User: A tryptophan on one of the target's helices has several binder side chains gathered around it. The target is a bacterial homing endonuclease LAGLIDADG domain-containing protein, possibly just one domain.

Target sequence: MLLRGYKFTVGMCLADSEKIRIVAKLTDDIGDVLPYLNATFRGCVYNHNEQVLTLKKDGRQITFRPKEIAITKLENENKARKILDWLKNLINKTYDNRENIKPKLDSWLILTPLSLSGSLPGEGL

Starting 64-residue minibinder: ESEELYEFRKKLIRSVAKDSARELIKENGGNREEVKEFIQDMADFYPEFPDELKEILEEILKNH

The predicted pose of the binder on its target:
Amino acid sequence: MLLRGYKFTVGMCLADSEKIRIVAKLTDDIGDVLPYLNATFRGCVYNHNEQVLTLKKDGRQITFRPKEIAITKLENENKARKILDWLKNLINKTYDNRENIKPKLDSWLILTPLSLSGSLPGEGL
Amino acid sequence: ESEELYEFRKKLIRSVAKDSARELIKENGGNREEVKEFIQDMADFYPEFPDELKEILEEILKNH
Repeated sequence: MLLRGYKFTVGMCLADSEKIRIVAKLTDDIGDVLPYLNATFRGCVYNHNEQVLTLKKDGRQITFRPKEIAITKLENENKARKILDWLKNLINKTYDNRENIKPKLDSWLILTPLSLSGSLPGEGL
Repeated sequence: ESEELYEFRKKLIRSVAKDSARELIKENGGNREEVKEFIQDMADFYPEFPDELKEILEEILKNH
């Protein structure tokens, strides 16, 4: 089990005072799973150099970092906990099964460094 | 996306949805509406797997 737990703090969303933003501090470093986690979603933005994975859906933004998950536009803390518990399960299962997606991820990483991180010499592209 | 990655994602999402819904029922005493809301939330992030998520919802509600 890669991610064992988290503890989050609550803030206000800048754009909507009736919604909350949370920042969950993780008990474990999830940096190694982020490329694989990116492959499990459609439409993520993964910054390899910063180890930041961003997912936007219906105005809600989820940002994954090695020791932190931030979520915006949440209705309440109970919703935050449900989403975080679900994401924890996703992270752990993605990590446990990462060998099943590793070859596809390597192909994806070749494309991503050229588009996001600048000047890698053309390795296989 | 490759067929292999698509099948992996499908299996992964089914497994995550099943475990997460079971945990939710355990914590909240089997509230059917909370399970429905949860499955809808996952479906919003994974619109390509509606049948798999519906199957999990039906399985969970049947056993509850």

How should I read what follows?

Advisor: All structures and binding effects here are computed, not measured, however plausible they seem. That tryptophan is the target's Trp86. Each round mutates the binder and is compared with the baseline, the best design so far.

User: Round one is I13N. Ile13, in the binder's first helix, grazes the target's Leu90.

Advisor: Predicted binding is greatly reduced. Asn13 brushes the target's Thr40 and Leu90, and the binder's Arg9 loses its hydrogen bond to Thr40's backbone. A polar amide may suit this greasy spot poorly or weaken the helix.

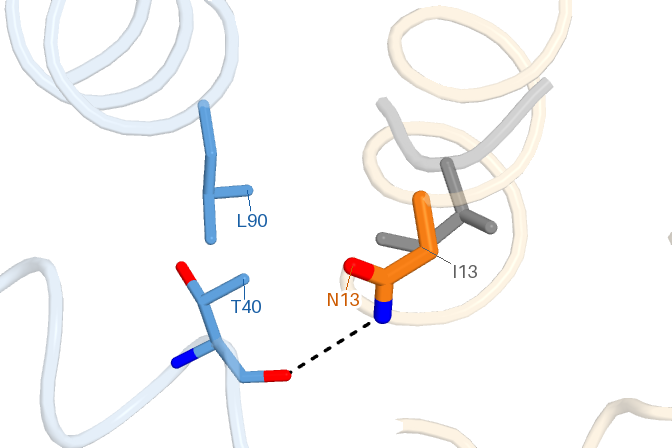
I13N near the target's Thr40 and Leu90, with the old side chain gray, the new one orange and target residues blue. Throughout, dashed lines are the polar contacts of just the one model drawn; the text follows the consensus of the predictions, so the two can differ.

User: What about F8L? Phe8, in the same helix, rests against the target's Asn97, Asn100 and Ile101.

Advisor: The mutant is a poorer predicted binder. Leu8 keeps Asn100 and Ile101 but misses Asn97, suggesting that the broad ring covers this patch better.

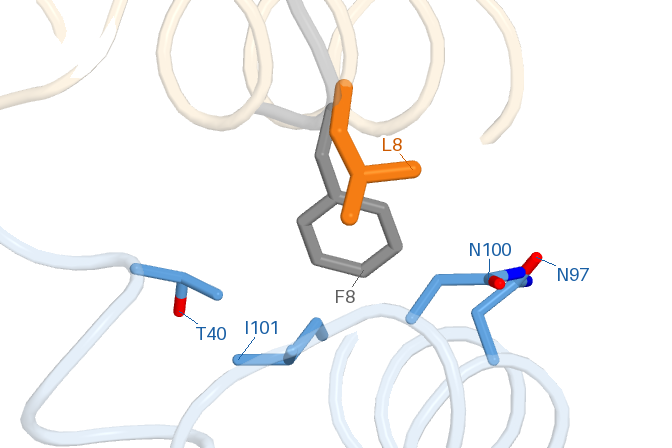
F8L with the target's Asn97, Asn100 and Ile101.

User: Y46L changes a loop tyrosine lying against the target's Phe41 and Trp86.

Advisor: It is predicted to destabilize the complex severely. Leu46 touches both residues, but probably cannot reproduce the fit of one aromatic ring against others.

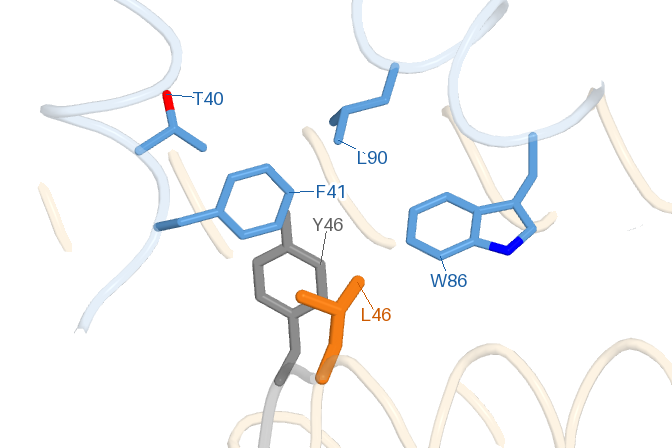
Y46L beside the target's Phe41 and Trp86.

User: And L12F? Leu12, in the first helix, contacts the target's Thr40, Leu90 and Lys93.

Advisor: This is predicted to bind far worse. Phe12 adds the target's Thr94 and Asn97, but the binder's Phe8, Ser15 and Val16 each lose a contact. The ring likely crowds its neighbors.

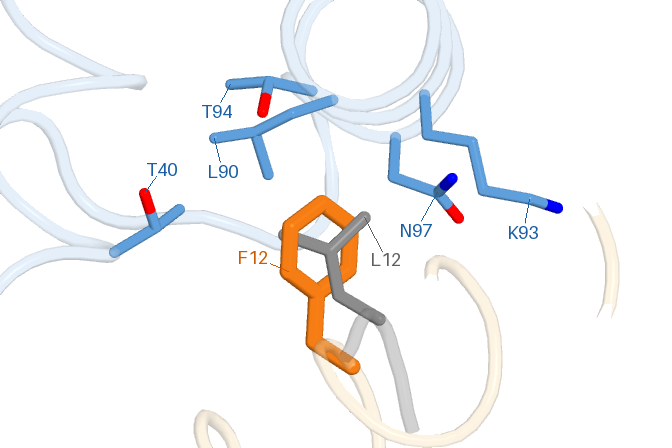
L12F among the target's Thr40, Leu90, Lys93, Thr94 and Asn97.

User: E23D shortens a first-helix glutamate that hydrogen bonds to the target's Asn89.

Advisor: Predicted binding is essentially unchanged, so the starting design remains the baseline. Asp23 makes the same bond; either length apparently reaches.

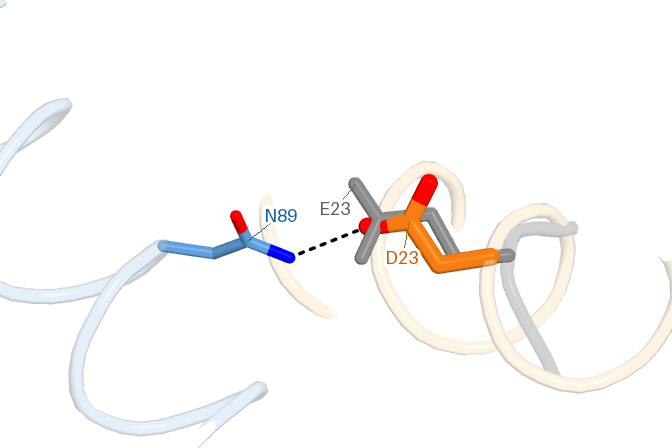
E23D with the target's Asn89.

User: Take E1Q, M42I and D44M together. Terminal Glu1 forms a salt bridge with the target's Arg42. In the second helix, Met42 touches the target's Trp86, and Asp44 sits near its Asp58.

Advisor: The trio is predicted to bind about as well, and is not kept. Gln1 loses the bridge, Ile42 still meets Trp86, and Met44 removes a like-charge pairing. Gains and losses may cancel.

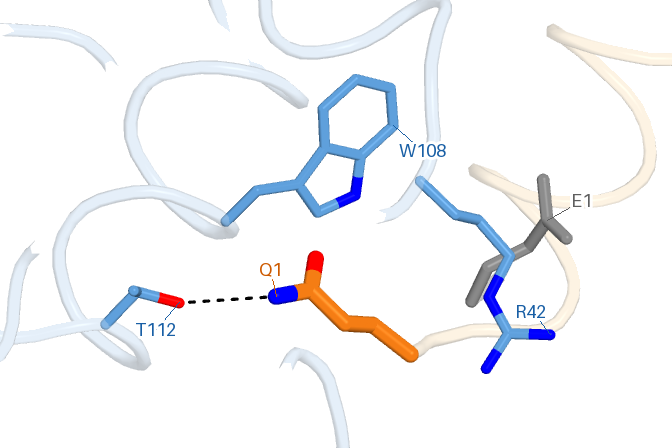
E1Q with the target's Arg42, Trp108 and Thr112.

User: How about R9K, S20D and F45Y? In the first helix, Arg9 bonds to the target's Thr40 backbone, while Ser20 touches its Trp86 and bonds to Asn89. Second-helix Phe45 nestles among the target's Leu55, Lys57, Ile62 and Trp86.

Advisor: Predicted binding is sharply reduced. Lys9 loses the backbone bond, Asp20 puts a charge against Trp86, and Tyr45 keeps the same partners. Any of them could be responsible.

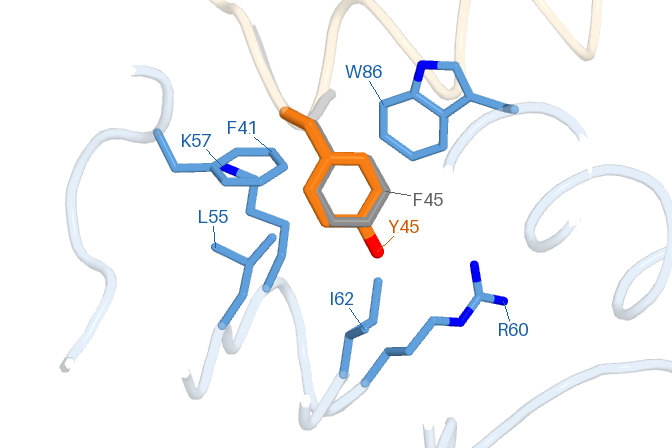
F45Y among the target's Leu55, Lys57, Ile62 and Trp86.

User: What does F45W do in that same pocket?

Advisor: It leaves predicted binding about level, and the baseline stands. Trp45 meets the same four target residues, so there seems to be room for a larger ring, without any benefit.

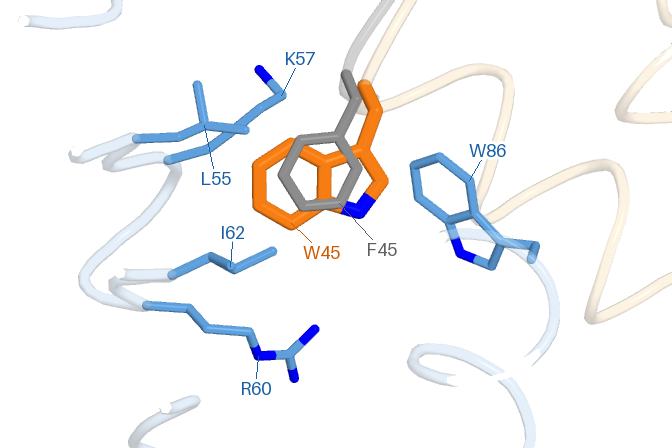
F45W with the target's Leu55, Lys57, Ile62 and Trp86.

User: D19E lengthens a first-helix aspartate that is salt-bridged to the target's Lys93.

Advisor: The result is neither a better nor a poorer predicted binder. Glu19 retains the bridge and also touches the target's Asn89. Charge probably matters more than length here.

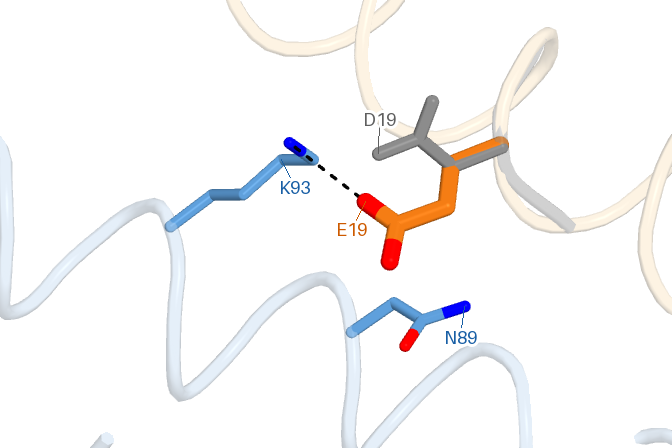
D19E beside the target's Asn89 and Lys93.

User: And V16M? Val16, a turn earlier, sits against the target's Asn89, Leu90 and Lys93.

Advisor: That is predicted to destabilize the complex strongly. Met16 reaches Trp86 too, but the binder's Ser20 and Glu23 both lose their hydrogen bonds to Asn89. The longer side chain may wedge the helices apart.

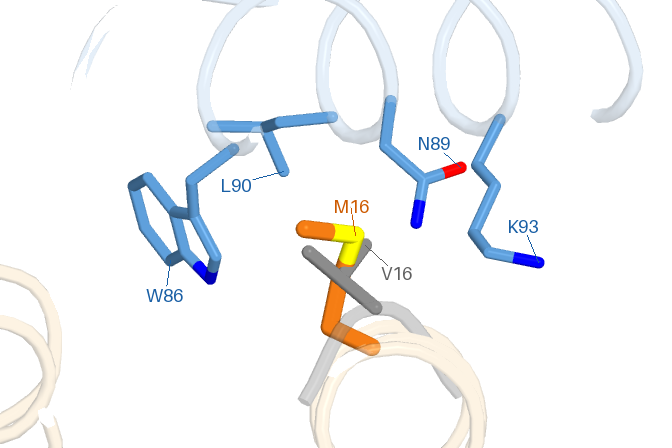
V16M among the target's Trp86, Asn89, Leu90 and Lys93.

User: Consider E1D, S20D and E48L. Glu1 pairs with the target's Arg42, loop residue Glu48 skims it, and Ser20 meets Trp86 and Asn89.

Advisor: This is a far poorer predicted binder. Its placement is too uncertain to read contacts from. S20D now appears in two large losses, making it suspect, though it is never tested alone.

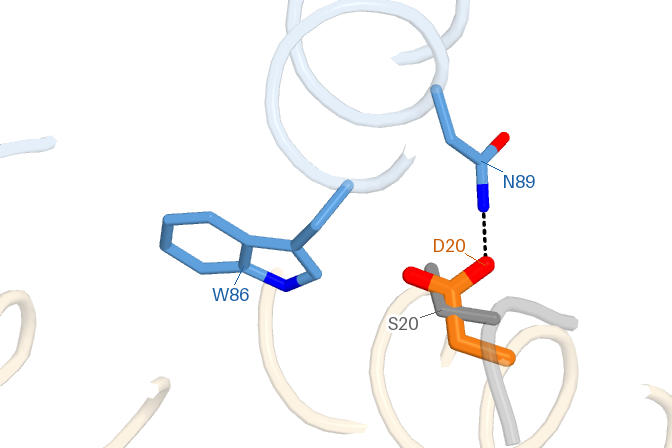
S20D with the target's Trp86 and Asn89.

User: What about D44M alone? Asp44 lies close to the target's Asp58.

Advisor: Predicted binding is improved, and this becomes the baseline. Met44 only grazes the target's Lys57 and Arg60, so relief of charge repulsion is the likely reason. Its companion mutations in round six may have masked the benefit.

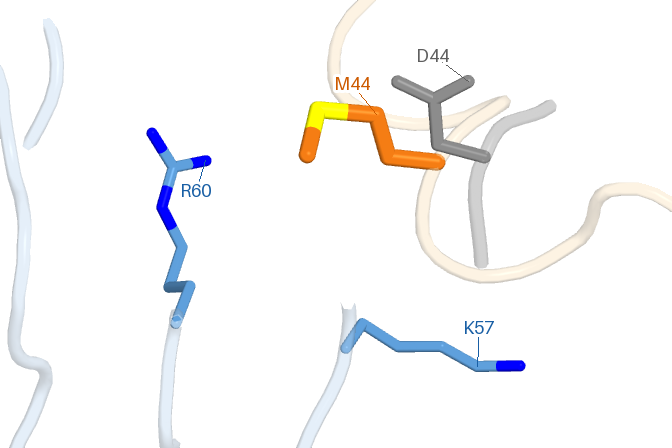
D44M near the target's Lys57 and Arg60.

User: M42F then replaces the methionine touching the target's Trp86.

Advisor: Predicted binding is effectively unchanged, so Met42 stays. Phe42 also rests on Trp86, which suggests that this position accepts different hydrophobic shapes.

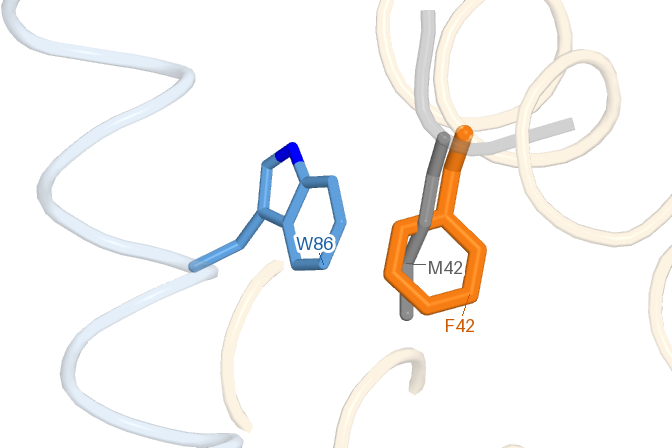
M42F beside the target's Trp86.

User: L5M, I13V and N28T all fall in the first helix. Leu5 brushes the target's Ala39, Ile13 brushes its Leu90, and Asn28 has no lasting target contact.

Advisor: Together they are predicted to stabilize the complex, and all three enter the baseline. Met5 settles against the target's Ala39 and Ile101, while Val13 and Thr28 make no consistent contact with it. Met5's packing is a plausible cause, but no variant isolates it. Unlike asparagine, valine keeps position 13 hydrophobic.

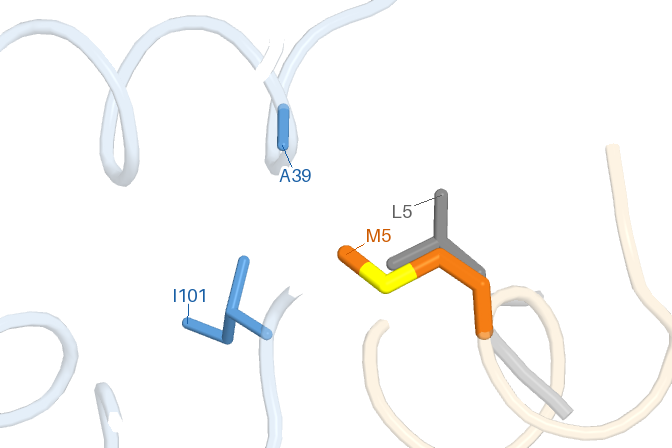
L5M with the target's Ala39 and Ile101.

User: How do K11R, V16A and F45Y fare? First-helix Lys11 stays clear of the target, Val16 touches its Asn89, Leu90 and Lys93, and Phe45 occupies the pocket by Trp86.

Advisor: They are predicted to bind much worse. Arg11 remains out of contact, Ala16 keeps only Leu90, and Tyr45 adds a hydrogen bond to the target's Arg60. Lost packing at position 16 could explain it, but F45Y is also present in a second large loss.

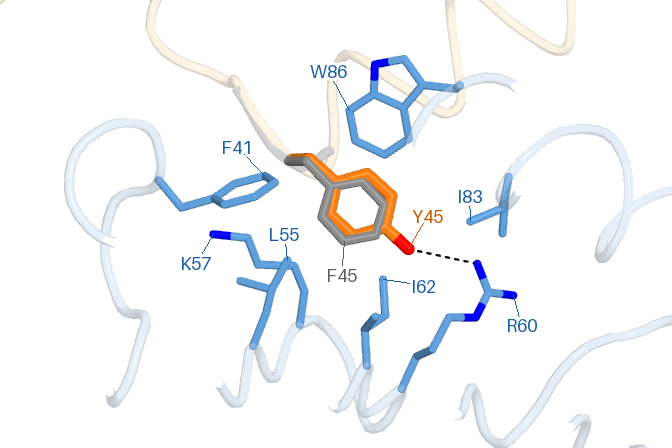
F45Y with the target's Leu55, Lys57, Arg60, Ile62 and Trp86.

User: And F8Q, E27V and E48I? Phe8 covers the target's Asn97, Asn100 and Ile101. First-helix Glu27 now pairs with the target's Arg81, near Asp85, and Glu48 skims its Arg42.

Advisor: Predicted binding is heavily reduced. Gln8 retains only Asn100, Val27 loses the salt bridge, and the binder's Met5 leaves Ala39 and Ile101, although Ile48 gains the target's Thr40, Phe41 and Arg42. Losing the ring at position 8 may contribute, as F8L suggests.

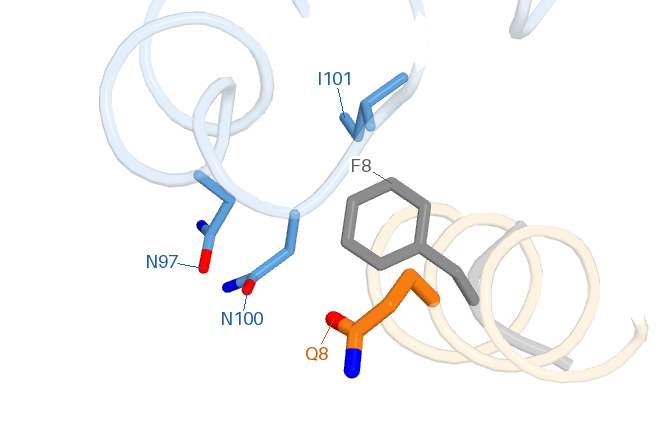
F8Q with the target's Asn97, Asn100 and Ile101.

User: Which design comes out best?

Advisor: The one carrying L5M, I13V, N28T and D44M. It is predicted to bind far better than the start, with a confidently modelled interface.

Final sequence: ESEEMYEFRKKLVRSVAKDSARELIKETGGNREEVKEFIQDMAMFYPEFPDELKEILEEILKNH

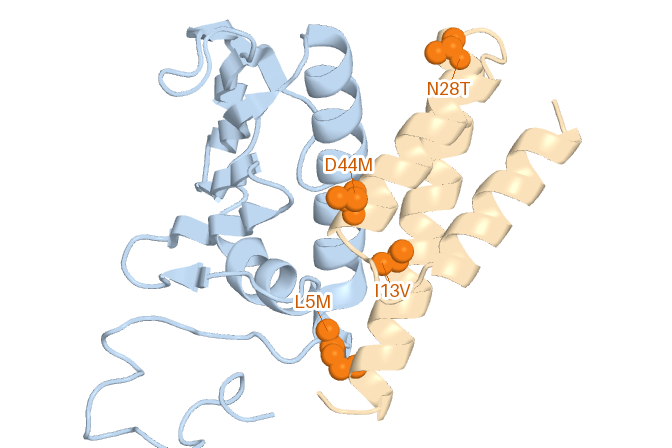
The final complex, with the target pale blue, the binder pale orange and the mutated side chains as orange spheres.

User: So what does this target want from a binder?

Advisor: The predictions favor closely fitted hydrophobic side chains along the binder's first helix: Phe8 over the target's Asn97, Asn100 and Ile101, Leu12 and Val16 against its Leu90, and possibly Met5 by Ala39. Position 13 does best staying nonpolar.

Around the target's Trp86, they favor tyrosine at binder position 46, phenylalanine or tryptophan at 45, and a hydrophobic residue at 42. Acids of either length serve at 19 and 23, facing the target's Lys93 and Asn89, while uncharged methionine suits 44, near its Asp58.

They argue against extra bulk at 12 or 16, leucine in place of the rings at 8 or 46, and negative charge at 44. Asp20 and Tyr45 also warrant caution, though that evidence comes only from combined mutations.